Binder design against a UTRA domain

A tyrosine stands out in this site, on a target strand that also carries a methionine and an isoleucine. The target is a UTRA domain-containing protein from Sphingomonadales, and its partner is a 63-residue minibinder.

Target sequence: MVYAVAGAMPLPRKVAEQTDADATADWILLRGVRRREGDALPIAATDAYFHASLADAVARFDLGANTLFGQLEQLAGISVGRVTQDIQAIAAGADIADVLGIPRRAPVLRILRCYWDGAGRIFEISVSHHPGDRFAYSMHIDLDG

Starting binder: SYFLRIELNGKVVELDDSAELLELDIRTTYYADGSLDVEVDVKYRRDGKVHPVSLSASVRAPN

Co-folded model of the target and the binder:
């Protein structure tokens, strides 16, 4: 996935309502689309929001790397204290349908990730949309782990 | 041939093209000490019947 910087802005209202993030702060938005090799259509569209206090680290990102958050430990000394992942099934709105090349109302998996630092502050929020016909989700957890 | 598979403590929800997904809410919280919490709410239709499923698990870090 290759990200592009889209600007600094407040969080979208829906994103702010789903998280404990400071809705009055500015966040730096990076936007990316992922394609599986040999596949013309996207398998993911991701908006990644970084707290504005991370601007220097964000400016130094390798935008083509596998993960953006994984660079923050080296670039900003961030220690990740907690991550939440919320997965919902939704019907594609017009903008998401256009980005993913799917019909409106087609099934989409929406994945919201929040990343907390060691002080309990959210420093990154990502929202990914995955077309339901090109994405399978699998989870396996055993208690004896 | 599934589009969704969740297995928690041997309990499995597996959905393929024979099912219509109506609702999906999964929250996973990963903690720095290696523990995690997971909560799953799924609702699907199969053979005209609606099936609500709720699962949860907490995995503690090794001592």
């Amino acid at each position: 996935m290759v990200y592009a910087v889209a600007g600094a802005m407040p969080l979208p209202r829906k994103v702010a309502e789903q998280t404990d993030a400071d809705a009055t702060a500015d966040w730096i938005l990076l936007r990316g689309v992922r394609r599986r090799e040999g596949d013309a259509l996207p398998i993911a569209a991701t908006d990644a929001y970084f707290h504005a206090s991370l601007a220097d680290a964000v400016a130094r990102f390798d935008l083509g790397a596998n993960t953006l958050f994984g660079q923050l430990e080296q670039l900003a000394g961030i220690s990740v204290g907690r991550v939440t992942q919320d997965i919902q099934a939704i019907a594609a709105g017009a903008d998401i349908a256009d980005v993913l090349g799917i019909p409106r109302r087609a099934p989409v998996l929406r994945i919201l990730r929040c990343y907390w630092d060691g002080a309990g502050r959210i420093f990154e929020i990502s929202v990914s949309h995955h077309p339901g016909d090109r994405f399978a989700y699998s989870m396996h957890i055993d208690l004896d782990g | 041939s599934y589009f969704l598979r969740i297995e928690l403590n041997g309990k499995v929800v597996e959905l393929d093209d024979s099912a219509e997904l109506l609702e999906l809410d999964i929250r996973t919280t990963y903690y720095a000490d290696g523990s995690l919490d997971v909560e799953v709410d799924v609702k699907y239709r199969r053979d005209g019947k609606v099936h609500p499923v709720s699962l949860s698990a907490s995995v503690r870090a090794p001592n």

All structures and binding changes here come from a model's predictions, not from measurement. The binder's first strand pairs with the target strand around Tyr137, and its third with the strand around Ile87. Below, residues numbered above 63 belong to the target and the rest to the binder. Each mutant is built on the running best, initially the starting binder.

1. Problem: Binder Asn9 hydrogen-bonds to the backbone of target Ile141 and Leu143, while Ile26 rests against Ile87 and Tyr137. Do N9L and I26Y compromise predicted binding relative to the running best? Solution: Yes, they do. The model cannot place the mutant reliably. Losing a polar amide or adding a bulky ring could be responsible.

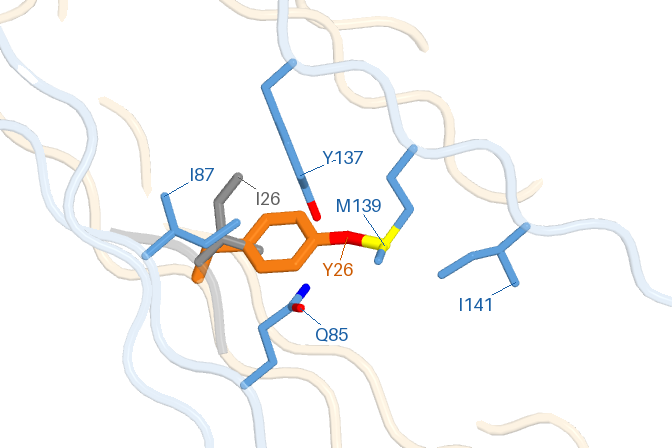
I26Y near target Ile87 and Tyr137, with the old side chain gray, the new one orange and target residues blue. In every panel, a dashed line is a polar contact in that particular model; only those that persist from model to model count as bonds in the text.

2. Problem: Binder Leu24 and Ala32 flank the third-strand pairing, bonding through the backbone to target Ala89 and Gly81. Do L24I and A32L make the binder stick better? Solution: No, predicted binding worsens, and the pose is uncertain. Leucine may be too large where alanine lies against Gly81, though neither replacement is tested alone.

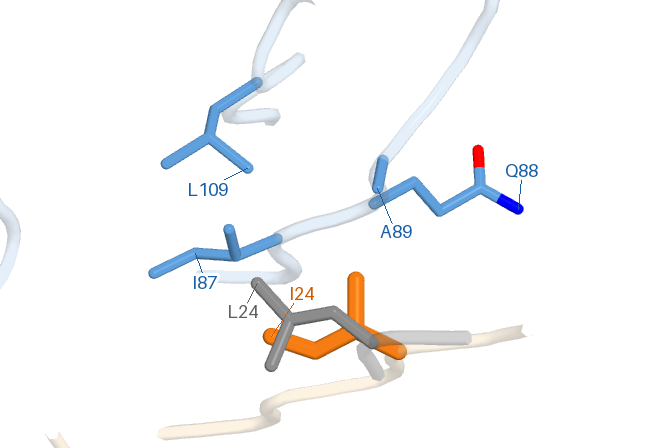
L24I beside target Gln88 and Ala89.

3. Problem: Binder Glu7 lies against target His140, near the like charge of Asp142; Ile26 touches Ile87 and Tyr137, and Ala32 touches Gly81. Rank E7R with I26L and A32S against the running best: which binds more strongly? Solution: The running best, by prediction. No dependable complex emerges, so removing the apparent charge repulsion is not enough in this combination.

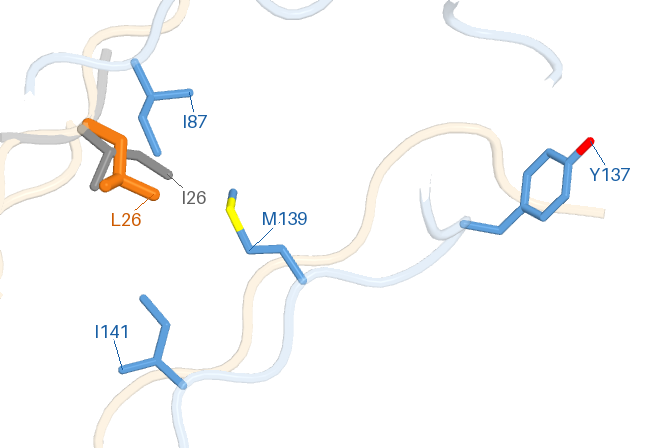
I26L near target Ile87 and Tyr137.

4. Problem: Binder Tyr31 leans on target Arg82, and Ser58, in the fifth strand, grazes Leu143. Would the Y31F, S58D mutant bind less well than the running best? Solution: Yes, it is predicted to, and its placement is unreliable. The lost hydroxyl or the added charge might matter, but the contacts do not say which.

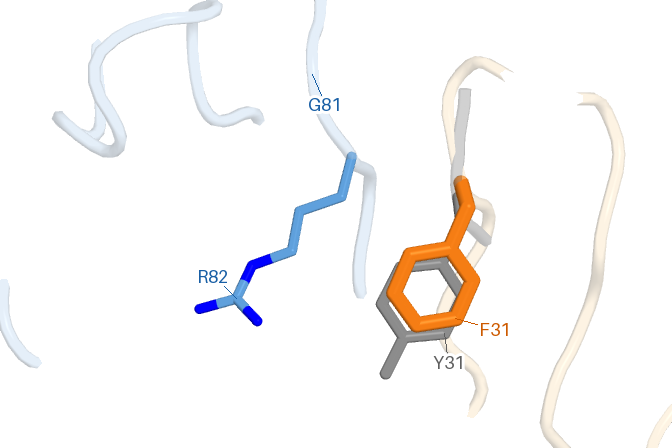
Y31F beside target Gly81 and Arg82.

5. Problem: Binder Arg5 pairs through its backbone with target Tyr137 and Met139, Glu7 touches His140, and fourth-strand Val38 meets Met139 and Ile141. Would R5Y with E7S and V38F outcompete the running best? Solution: No, the prediction is that it would lose. With no trustworthy pose, the effects of these replacements cannot be separated.

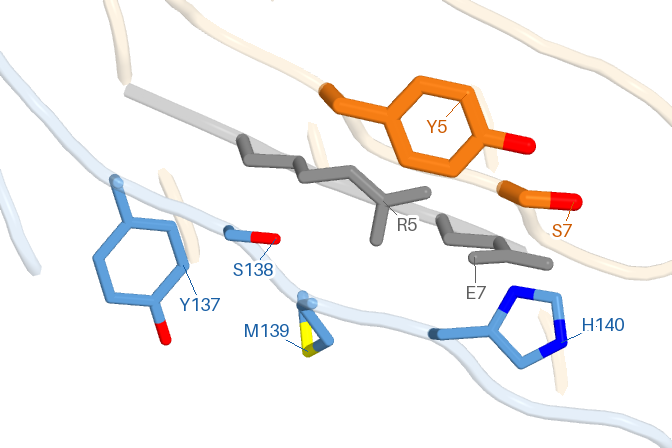
E7S and R5Y along target Tyr137, Ser138, Met139 and His140.

6. Problem: Binder Arg5 contributes only backbone bonds, to target Tyr137 and Met139. Does binding get worse or better with R5Y alone? Solution: Better, the model predicts, and R5Y is carried forward. Tyr5 keeps those bonds and lays its ring on Ser138. Pairing extends as Ser1 bonds to Asp133 and Phe3 to Phe135, although Arg27 loses its salt bridge to Asp86 and Asp25 its bond to Gln88. Tyrosine favors strands and may steady this edge. The previous loss therefore probably involves E7S or V38F.

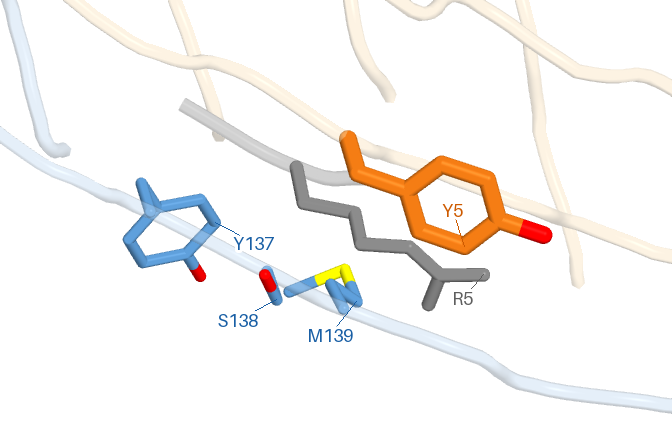
R5Y beside target Tyr137, Ser138 and Met139.

7. Problem: Binder Ile26 pairs with target Ile87 and presses on Tyr137. Does I26H compromise predicted binding? Solution: Yes, severely, and the model finds no convincing pose. In these surroundings, a polar ring seems a poor substitute for a branched hydrocarbon.

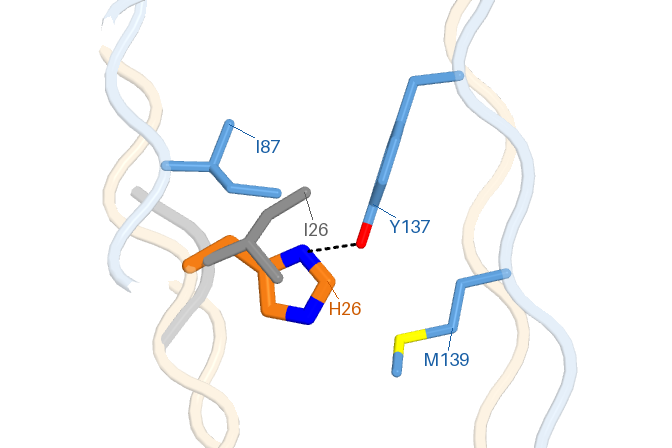
I26H near target Ile87, Tyr137 and Met139.

8. Problem: Binder Ser1 pairs with target Asp133, and loop residue Asn9 bonds to the backbone of Ile141 and Leu143. Do S1G and N9D make the binder stick better? Solution: Yes, predicted binding improves, and both are kept. Gly1 retains its pairing. Asp9 still pairs with Ile141 and touches Leu143, but gives up the hydrogen bond to the latter. These contacts do not explain the gain.

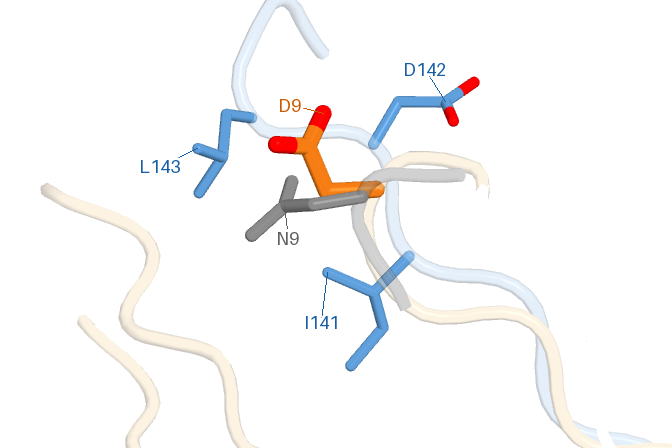
N9D beside target Ile141, Asp142 and Leu143.

9. Problem: Binder Asp25 touches target Gln88 near the like-charged Asp86, and Ile26 sits against Ile87 and Tyr137. Rank D25S with I26N against the running best: which binds more strongly? Solution: The running best, by a wide predicted margin. The mutant has no reliable placement. Small, polar asparagine may cover the hydrophobic patch poorly, though D25S could also contribute.

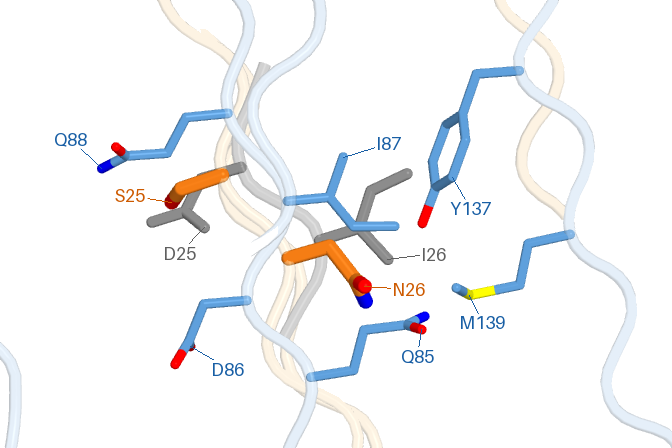
I26N and D25S near target Asp86, Ile87, Gln88 and Tyr137.

10. Problem: Binder Glu7 and Asp25 touch target His140 and Gln88, respectively, and each lies near a target aspartate. Would the E7T, D25S mutant bind less well? Solution: Yes, much less well in the model, which cannot settle on a pose. These acids may be more useful than their like-charged neighbors suggest.

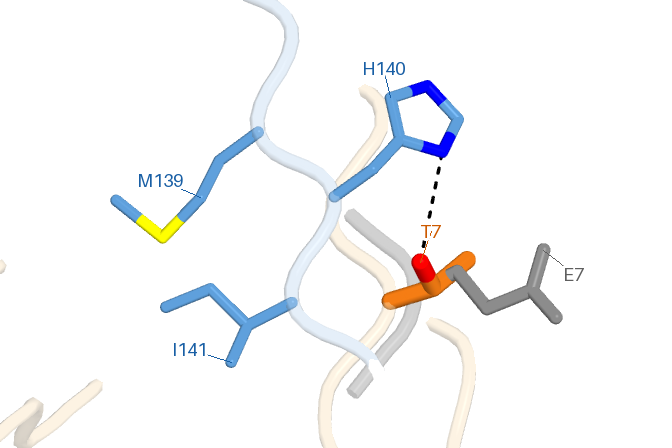
E7T beside target Met139, His140 and Ile141.

11. Problem: Binder Glu7 pairs with target Met139 and Ile141 and rests on His140. Would E7I outcompete the running best? Solution: No, it is predicted to lose badly, with no credible complex. This replacement stands alone, so position 7 itself matters. An acid may suit the polar histidine ring better than a hydrocarbon does.

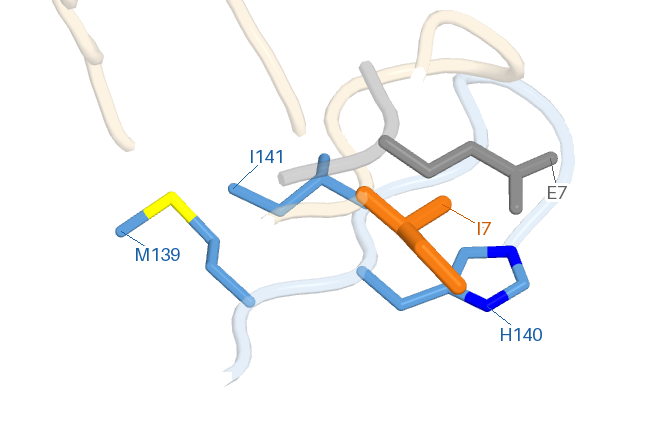
E7I, overlaid on the earlier design's pose, beside target Met139, His140 and Ile141.

12. Problem: Binder Ile6 only brushes target Met139, while Ile26 contacts Ile87 and Tyr137. Does binding get worse or better with I6F and I26L? Solution: Much worse, by prediction, and the docking is uncertain. Both replacements stay hydrophobic, so shape may be the difficulty, as may the loss of strand-favoring isoleucines.

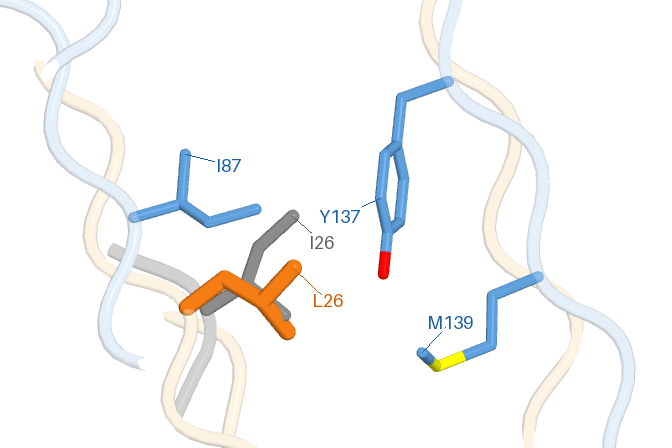
I26L near target Ile87, Tyr137 and Met139.

13. Problem: Binder Ile26 lies against target Ile87 and Tyr137, and Tyr31 against Arg82. Do I26Y and Y31Q compromise predicted binding? Solution: Yes, heavily, leaving no dependable pose. Tyrosine may crowd position 26, or glutamine may lack the flat face that supports Arg82.

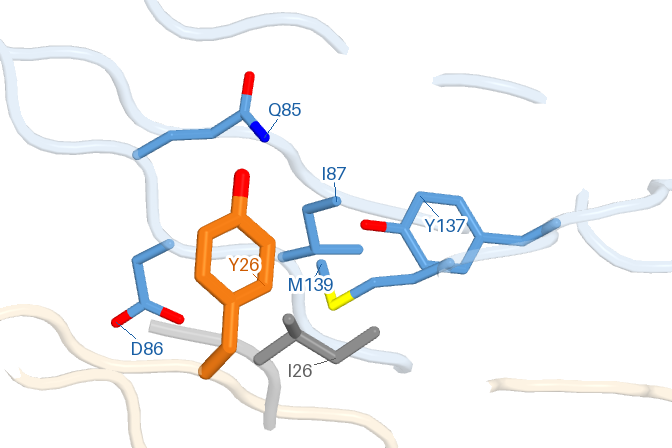
I26Y, overlaid on the earlier design's pose, near target Ile87, Tyr137 and Met139.

14. Problem: Binder Val59, in the fifth strand, scarcely reaches target Ile141 and Asp142. Does V59K make the binder stick better? Solution: Yes, modelled binding improves, and V59K joins the running best. Lys59 lies against Ile141 and Gly145. Its length probably closes a gap, and its positive charge may suit the neighborhood of Asp142.

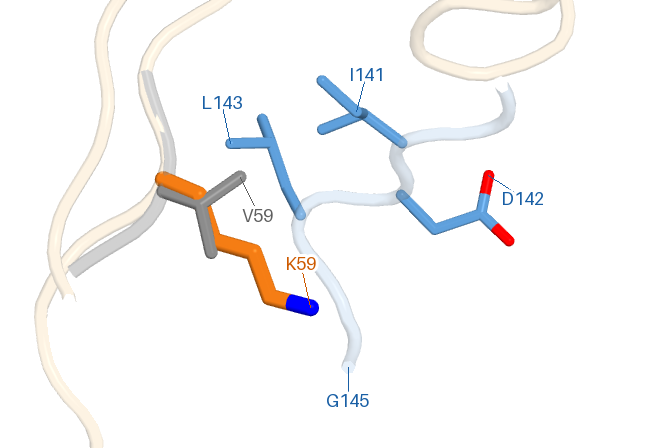
V59K near target Ile141, Asp142 and Gly145.

15. Problem: Binder Arg27 makes slight contact with target Gln85 and Asp86, and Thr29 rests on Thr84. Rank R27K with T29F against the running best: which binds more strongly? Solution: The running best is predicted to be far stronger. The mutant cannot be placed with confidence. Phenylalanine may be too bulky opposite Thr84, or lysine may substitute poorly for arginine.

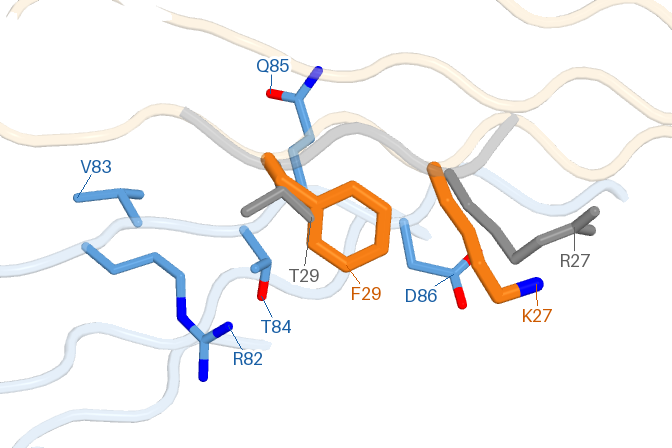
T29F and R27K opposite target Arg82, Thr84 and Asp86.

16. Problem: Binder Tyr5 pairs with target Tyr137 and Met139 and covers Ser138. Would Y5F bind less well? Solution: Yes, less well in the prediction. Phe5 keeps the same contacts and Glu7 gains a hydrogen bond to His140, but Leu8 leaves Met139 and Lys59 leaves Ile141. The hydroxyl seems to help, although no bond from it to the target explains why.

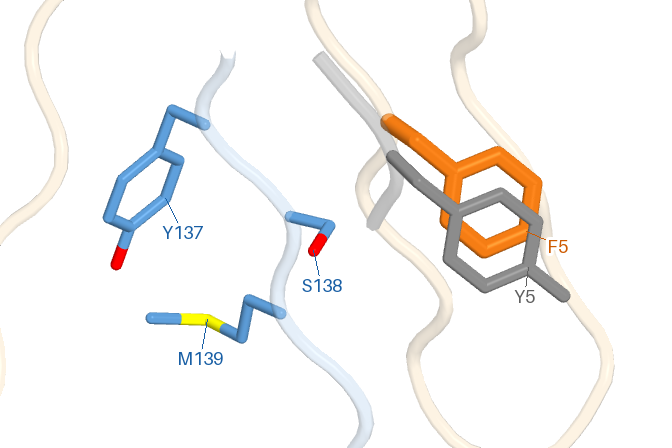
Y5F beside target Tyr137, Ser138 and Met139.

17. Problem: Binder Phe3 touches target Ala136, Thr29 touches Thr84, and Tyr30 pairs with and covers Val83. Would F3Y with T29L and Y30E outcompete the running best? Solution: No, it is expected to fall far behind, and its pose is unresolved. A charge in place of the ring on nonpolar Val83 is one plausible cause.

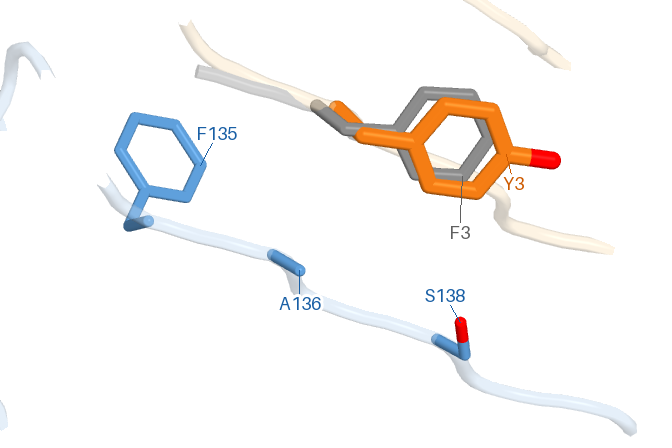
F3Y near target Phe135, Ala136 and Ser138.

18. Problem: Binder Glu7 touches target His140, Ile26 touches Ile87 and Tyr137, and Tyr30 touches Val83. Does binding get worse or better with E7D, I26H and Y30W? Solution: Better, by prediction, and all are carried forward. Asp7 hydrogen-bonds to His140. His26 keeps isoleucine's contacts, reaches Met139 and hydrogen-bonds to Tyr137, while the broader Trp30 spans Val83 and Gln85. Asp25 also regains its bond to Gln88. No single replacement can take the credit. Since I26H alone costs so much in mutant 7, histidine's fit probably depends on the other changes made since.

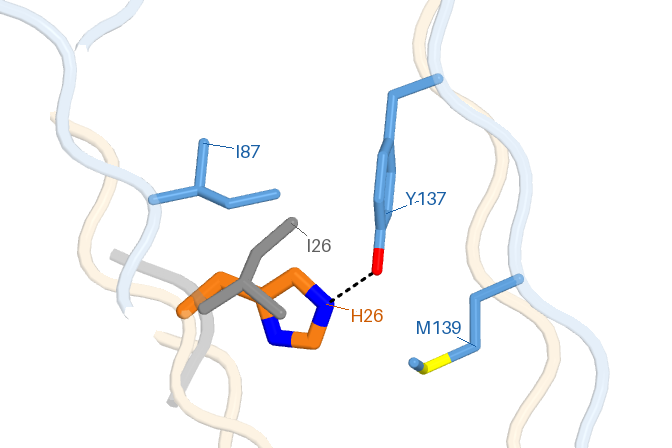
I26H among target Ile87, Tyr137 and Met139.

19. Problem: Binder Arg27 now lies against target Thr84 and forms a salt bridge with Asp86. Does R27K compromise predicted binding? Solution: Yes, greatly. Lys27 still touches Asp86 but loses the salt bridge and the Thr84 contact, and Asp25 loses its bond to Gln88. Arginine's longer reach and broad, flat tip apparently matter here beyond its charge.

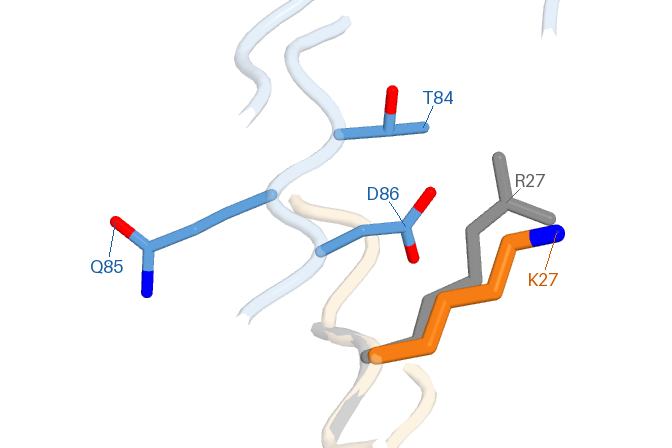
R27K opposite target Thr84, Gln85 and Asp86.

The best design overall is mutant 18, carrying S1G, R5Y, E7D, N9D, I26H, Y30W and V59K. It is predicted to bind far better than the starting binder, with a confidently modelled interface.

Final binder: GYFLYIDLDGKVVELDDSAELLELDHRTTWYADGSLDVEVDVKYRRDGKVHPVSLSASKRAPN

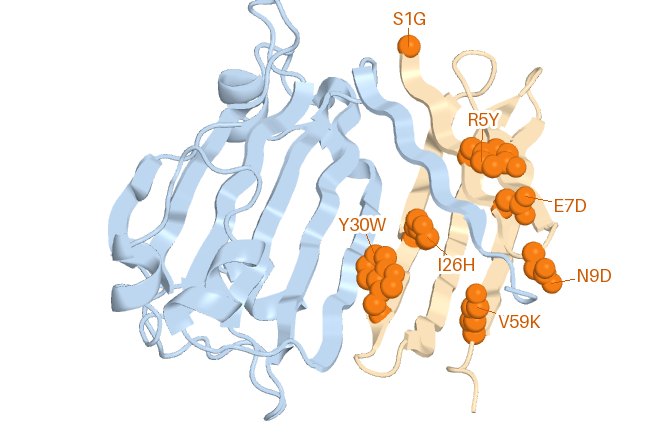
The final complex, with the target pale blue, the binder pale orange and side chains that differ from the start as orange spheres.

The predictions favor a binder that pairs with both target strands: positions 1 to 9 along Asp133 to Ile141, and positions 24 to 32 along Ala89 to Gly81. On the first strand, they prefer tyrosine to arginine or phenylalanine at 5, and an acid at 7 beside His140. Nonpolar binder residues at 4, 6, 8, 36 and 38 cover target Tyr137, Met139 and Ile141. Lysine is preferred to valine at 59, and in the final design it bonds to the backbone of Asp142.

On the third strand, the predictions favor arginine at 27 facing Asp86 and an aromatic ring at 30 over Val83. Position 26, against Ile87 and Tyr137, takes isoleucine, or histidine in the final combination that includes Asp7 and Trp30.

The clearest things to avoid, each predicted to weaken binding on its own, are isoleucine at 7, phenylalanine at 5, lysine at 27 and histidine at 26 without its accompanying changes. Larger residues at 29, and leucine, tyrosine or asparagine at 26, also look unfavorable, though they appear only alongside other replacements.